The target is the ribonuclease P protein component from Bacteroidota.

Target sequence: MGPFSFRKSERLYKRKEIQELFEKGSSFHLYPFRVVVLRQEPPGRNHKVLISVPNRVFRKAVDRNLLKRRIREAYRLQKHKLPEGPLLLGFVYTGSKLLSFAEISQKMALAFGRIDKVLKAKRTADGTGP

Starting binder sequence: QEKELIEKLNNKALYAKYLYSKNDSPRSRELYDRYLKAKKEGGIKELKEVVEEYLKEAEKYAEENQ

This is the structural model for those sequences.
């Protein structure tokens, strides 16, 4: 409906797609996230995102669900800024602190900027550069 | 070549960590700690062996807990 919706089709849940993301994707660390990104080829309809908060660090389900909700909301509000061409994305929470929505939003914005750089660097490393 | 292999191994370990994200056992912690040690201090052969073991066990866990 609106540009800030987050539908089930935007969730990355299929095992083969998740495996492809990690096998072929480029990753980087930007606290509190480890981010993995892969351009969809052939292009799909929309971006698909995986959000992971580990039980090991956040043993209470309420805390994990709160973090997932905050990350999902930050993504939902900012996803329109992602580069053209649908991506597979993974945000793996690596922090030990229960960050606020404001903190998560700020770090998400930085991660989006880094995603463009990582995708360009992958093209150069694959031999398409000078 | 060695840089690309290390990057692929680190991505495999990240996938193993994802597969284990719902696991809170001493075994999963041990495997991740061994990966971190091999990444920091080990050679590429040791890193490969540890990552392959980590991923293999993580995949088994994921299949058993779907």

Every structure and every effect described here comes from comparing computed models of the complex, and none has been measured.

The first step is L14A, in the binder's first helix, where the leucine rests against target F22 and R34. The predicted association is disfavored relative to the reference, meaning the best design so far, which for now is the starting binder. The model cannot place the mutant with confidence, so there are no new contacts to read. Alanine probably leaves empty the space that leucine filled.

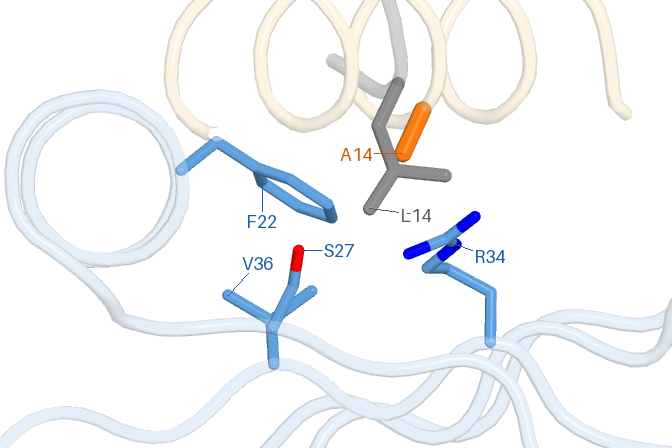
Binder mutation L14A near target F22, S27, R34 and V36, with the old side chain in gray, the new one in orange and target residues in blue. These views use one predicted model apiece and draw its polar contacts as dashes; a bond that most other predictions lack is treated as absent in the text.

Y18N, one turn along that helix, replaces a tyrosine lying against target I18, L50 and S52. It appears to impair predicted binding severely, and no reliable pose emerges. A small polar amide is presumably a poor substitute for a broad ring on this largely hydrophobic patch.

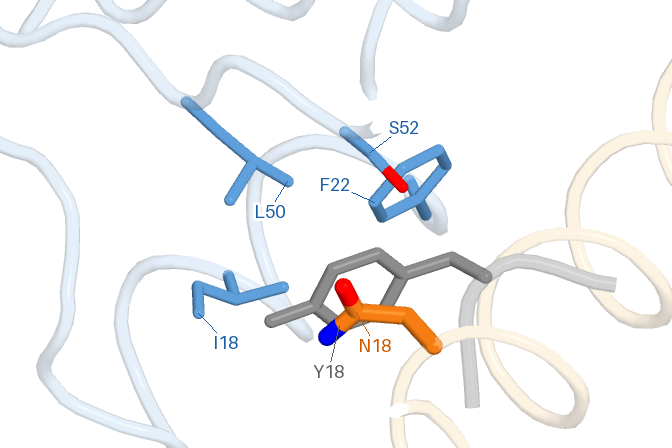
Y18N with target I18, F22, L50 and S52.

R29M changes an arginine in the binder's second helix that leans on target R56 and sits near the like charges of R56 and R59. Predicted binding goes down. Methionine only grazes R56, while binder E7 gains a hydrogen bond to the backbone of target S27. Removing a repulsion might be expected to help, but the lost contact with R56 may matter more.

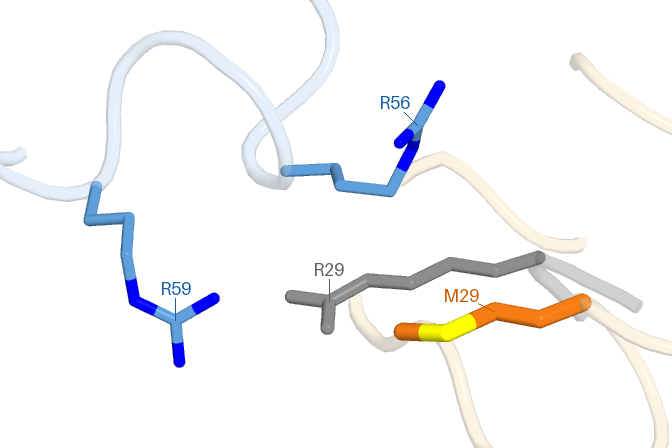
R29M with target R56 and R59.

N11D alters a first-helix asparagine that hydrogen bonds to target S27 and the backbone of G25. The complex is likely looser than with the reference, and its modelled arrangement is uncertain. Aspartate keeps the shape of asparagine but is charged and cannot donate a side-chain hydrogen bond, so it may be costly to bury here.

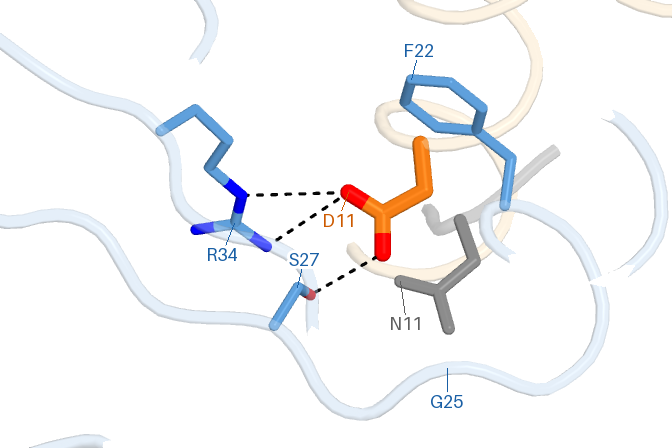
N11D with target F22, G25, S27 and R34.

L14V returns to the leucine that meets target F22 and R34. The predicted association is disfavored relative to the reference, again without a dependable pose. Valine is hydrophobic, but it is shorter than leucine and less comfortable in a helix, and either could account for the loss.

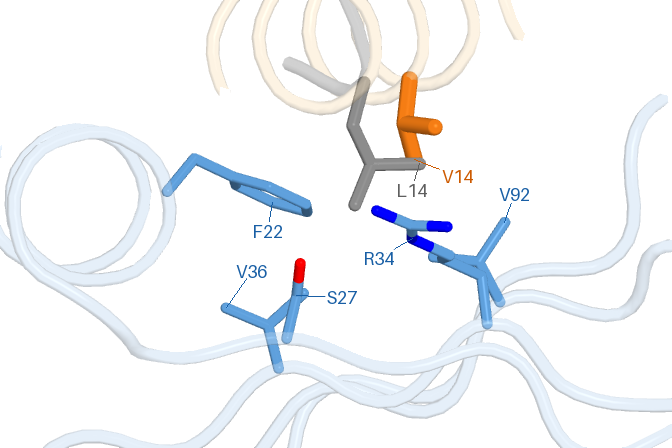
L14V with target F22, S27, R34, V36 and V92.

N23D lies in the loop between the binder's first two helices, where asparagine just brushes target R56. The mutation appears to improve predicted binding, and it joins the reference. Aspartate makes only glancing contact with target N55 and R56, which hardly explains the gain. Longer-range attraction is plausible, since this target loop carries both R56 and R59.

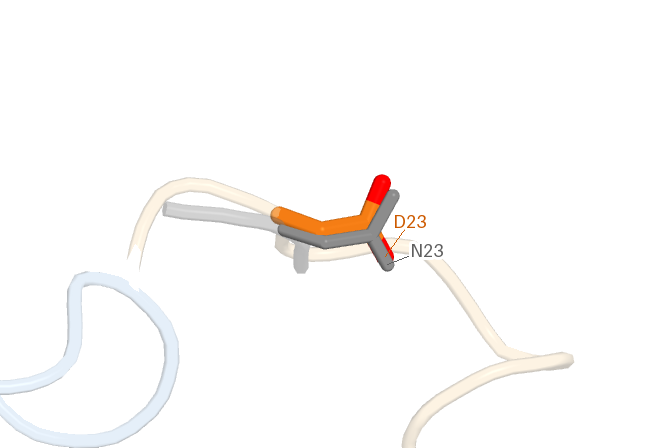
N23D, with no target residue close enough to be drawn.

The next step repeats L14A on the new reference, in which the leucine touches target V92 as well as F22 and R34. Predicted binding goes down sharply. Alanine still meets F22 and R34 but misses V92, and binder Y18 loses contact with target S52. This suggests that leucine both fills its own site and helps seat the neighboring tyrosine.

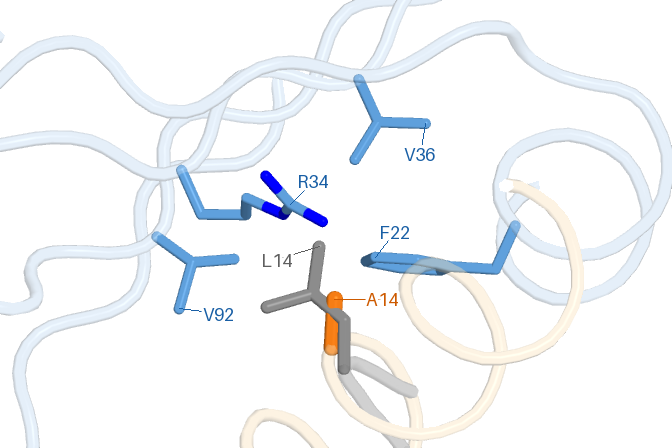
L14A with target F22, R34, V36 and V92.

Y18M replaces the tyrosine, now in contact with target I18, F22, L50 and S52. The complex is likely much looser than with the reference, and the model settles on no trustworthy placement. Methionine is long and nonpolar, so hydrophobic character alone seems insufficient here.

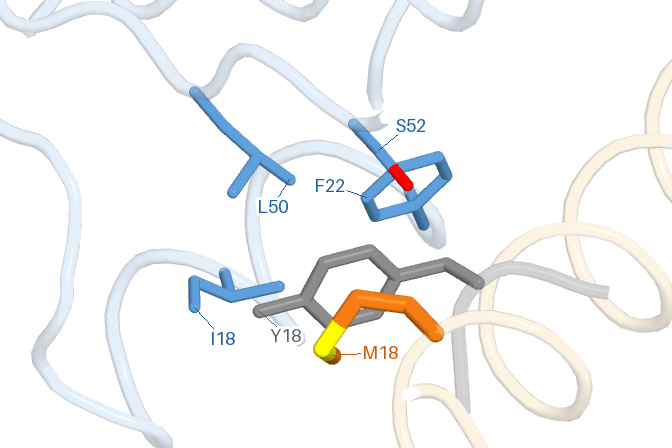
Y18M with target I18, F22, L50 and S52.

R29D reverses the charge of the binder arginine that lies along target R56. The predicted association is strongly disfavored relative to the reference, and the pose is too uncertain to interpret. Simple charge pairing would suggest the opposite result. Aspartate may be too short to keep the contact, or may repel the binder's own D23 and D24.

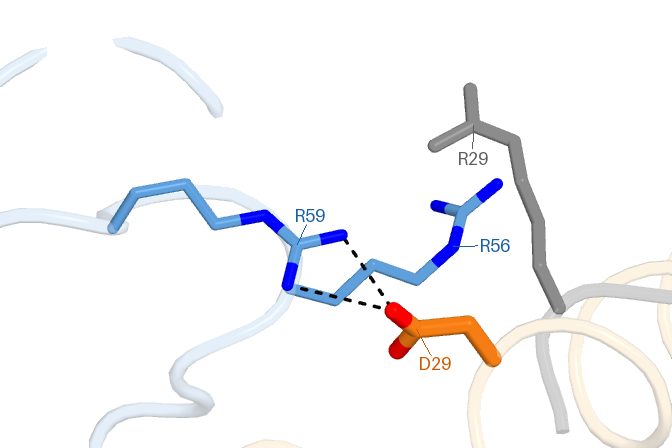
R29D with target R56 and R59.

Y18I puts a branched side chain in place of the ring that spans target I18, F22, L50 and S52. It appears to impair predicted binding greatly. Isoleucine touches F22, L50, S52 and V92 but loses target I18, and a new salt bridge from binder E63 to target R15 does not make up the difference. Taken with asparagine and methionine, this points to a need for tyrosine's size and flat shape, although its hydroxyl could also contribute.

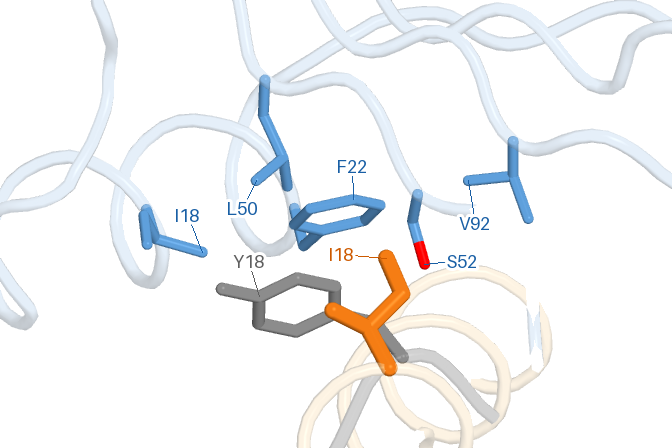
Y18I with target I18, F22, L50, S52 and V92.

K17Q neutralizes a first-helix lysine that sits close to the positive charge of target R56. Predicted binding stays about where it was, and the reference is kept. Glutamine lightly touches target P54, R56 and V92, and binder Y32 comes to rest against R56. Relieving the repulsion seems to achieve little on its own.

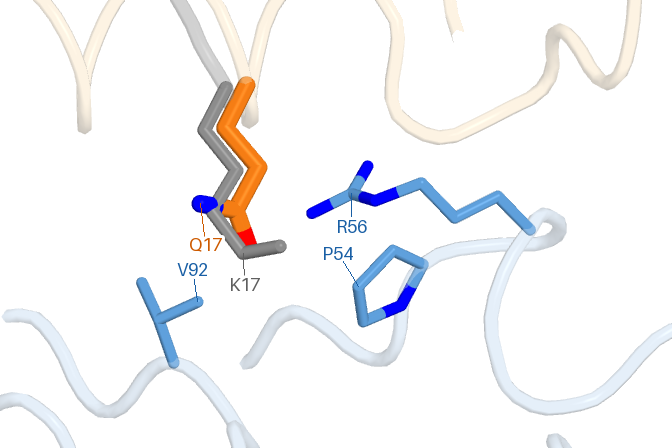
K17Q with target P54, R56 and V92.

K17Y replaces the same lysine beside target R56 with an aromatic residue. The complex is likely tighter than with the reference, so Y17 is carried forward along with D23. The tyrosine settles against target P54, R56, V92 and T94. Because glutamine also removed the charge without a clear benefit, the gain probably comes from the ring covering this surface. Proline and valine are good partners for an aromatic face.

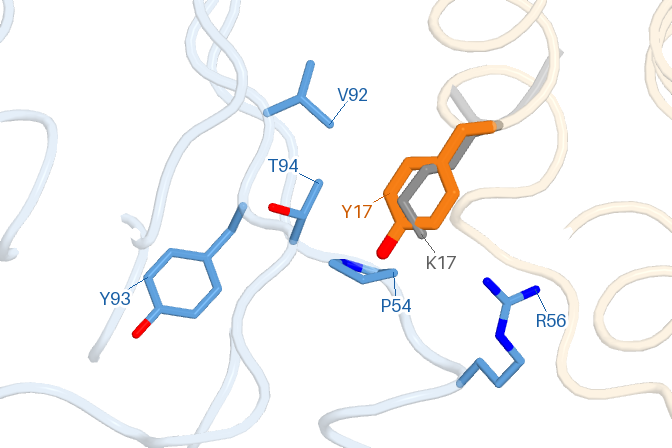
K17Y with target P54, R56, V92, Y93 and T94.

R34K changes the binder's own R34, a second-helix residue with no lasting target contact. The predicted association is on par with the reference, which stays unchanged. Lysine makes no persistent contact either, as is reasonable for a charge-preserving swap away from the interface.

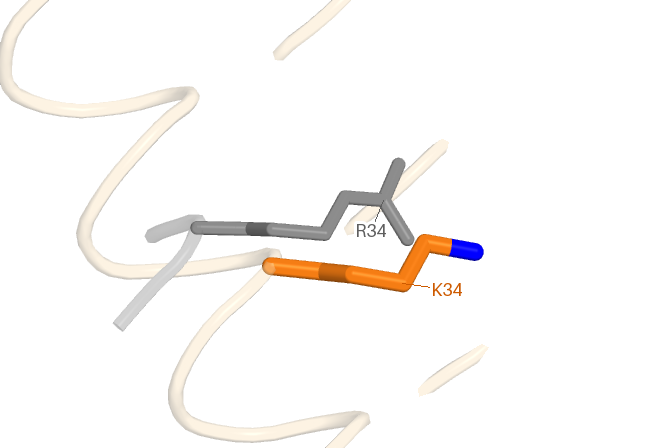
Binder R34K, with no target residue near enough to be drawn.

S21A and R29K are made in a single step. In the binder's loop, S21 touches target P54 and forms a backbone-to-backbone hydrogen bond with N55, while binder R29 sits near the like charge of target R56. The pair appears to improve predicted binding, and both mutations enter the reference. A21 keeps the backbone bond but loses the P54 contact, and K29 lies against R56. Lysine may fit beside that arginine more easily, or alanine may suit the loop's conformation, but neither mutation is tested alone, so the credit cannot be assigned.

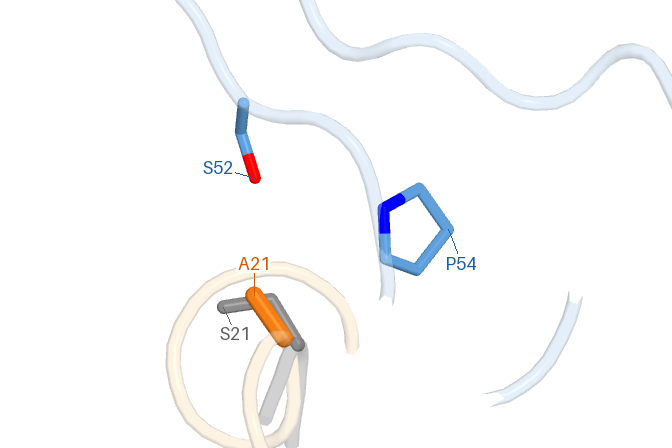
S21A with target S52 and P54.

N11L swaps the asparagine bonded to target G25 and S27 for a nonpolar residue of similar size. Predicted binding stays roughly level, and the reference retains N11. Leucine gives up the hydrogen bonds and nestles against target F22, G25 and V36, while binder Y15 loses contact with target I18 and Q19. The gains and losses may cancel. Those hydrogen bonds therefore look replaceable, which suggests that charge was the trouble with aspartate.

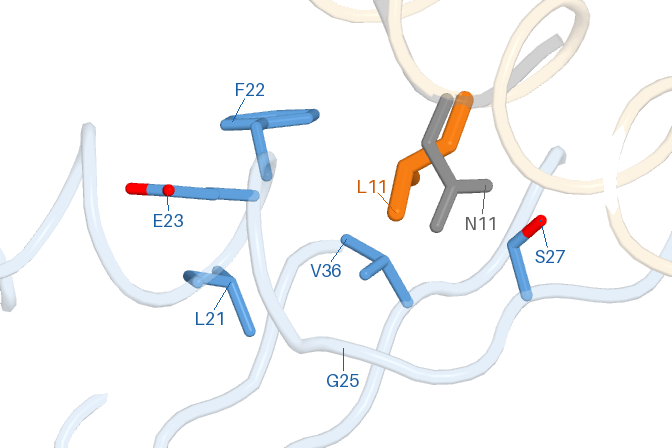
N11L with target L21, F22, E23, G25, S27 and V36.

K29E reverses the charge of the binder lysine resting against target R56. The complex is likely looser than with the reference, and K29 stays. Glutamate finds no stable contact with the target, and binder D24 loses touch with R56, although binder Y17 gains it. Methionine, aspartate and glutamate have each fared worse than a long basic residue here. Such a residue may both reach R56 and steady the binder's acidic loop, though the contacts do not establish this.

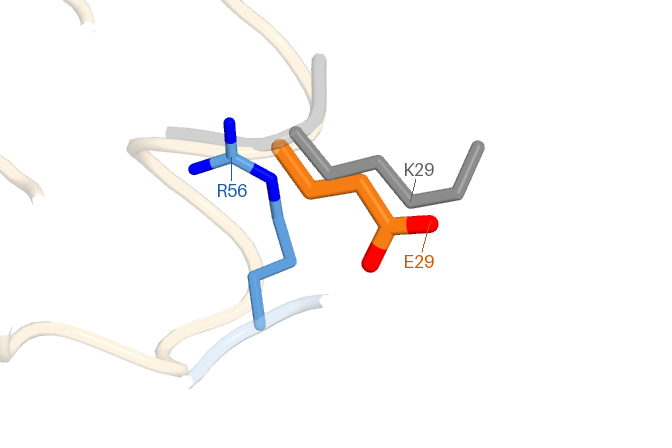
K29E with target R56.

The best design overall carries K17Y, S21A, N23D and R29K. Its predicted binding is far better than that of the starting binder, and its interface is modelled with confidence.

Final binder sequence: QEKELIEKLNNKALYAYYLYAKDDSPRSKELYDRYLKAKKEGGIKELKEVVEEYLKEAEKYAEENQ

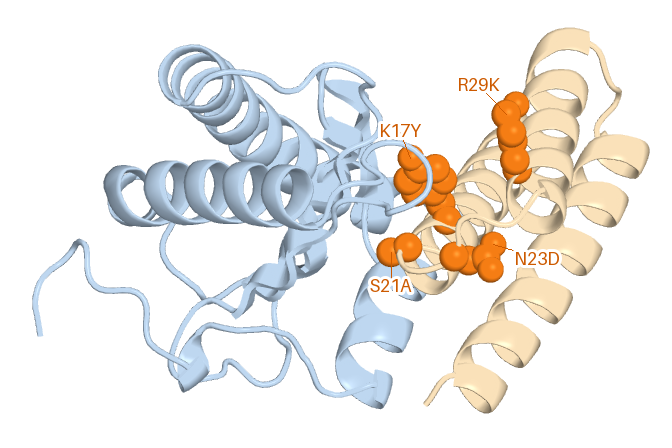
The whole final complex, with the target in pale blue, the binder in pale orange and the side chains that differ from the start as orange spheres.

Against this target, the predictions favor an interface carried by large hydrophobic side chains on the binder's first helix. Position 14 prefers leucine against target F22, R34 and V92, and position 18 prefers tyrosine across target I18, F22, L50 and S52. A tyrosine at 17 extends the covered surface to target P54, V92 and T94. Binder Y15 also contacts target I18, Q19 and F22, though it is never varied. At the edge, position 11 accepts either a hydrogen-bonding asparagine or a nonpolar leucine.

In the binder's loop, the models favor aspartate at 23, near the target's basic loop. They also retain backbone hydrogen bonds from binder A21 and K22 to target N55 and a salt bridge from binder D24 to target R59. Position 29 does best with a long basic side chain beside target R56, with lysine at 29 and alanine at 21 supported only as a pair. The changes to avoid are shrinking L14, replacing the ring of Y18 with a non-aromatic side chain, putting an acid at 11, and using methionine or an acid at 29, however inviting the target's nearby arginines make an acid look.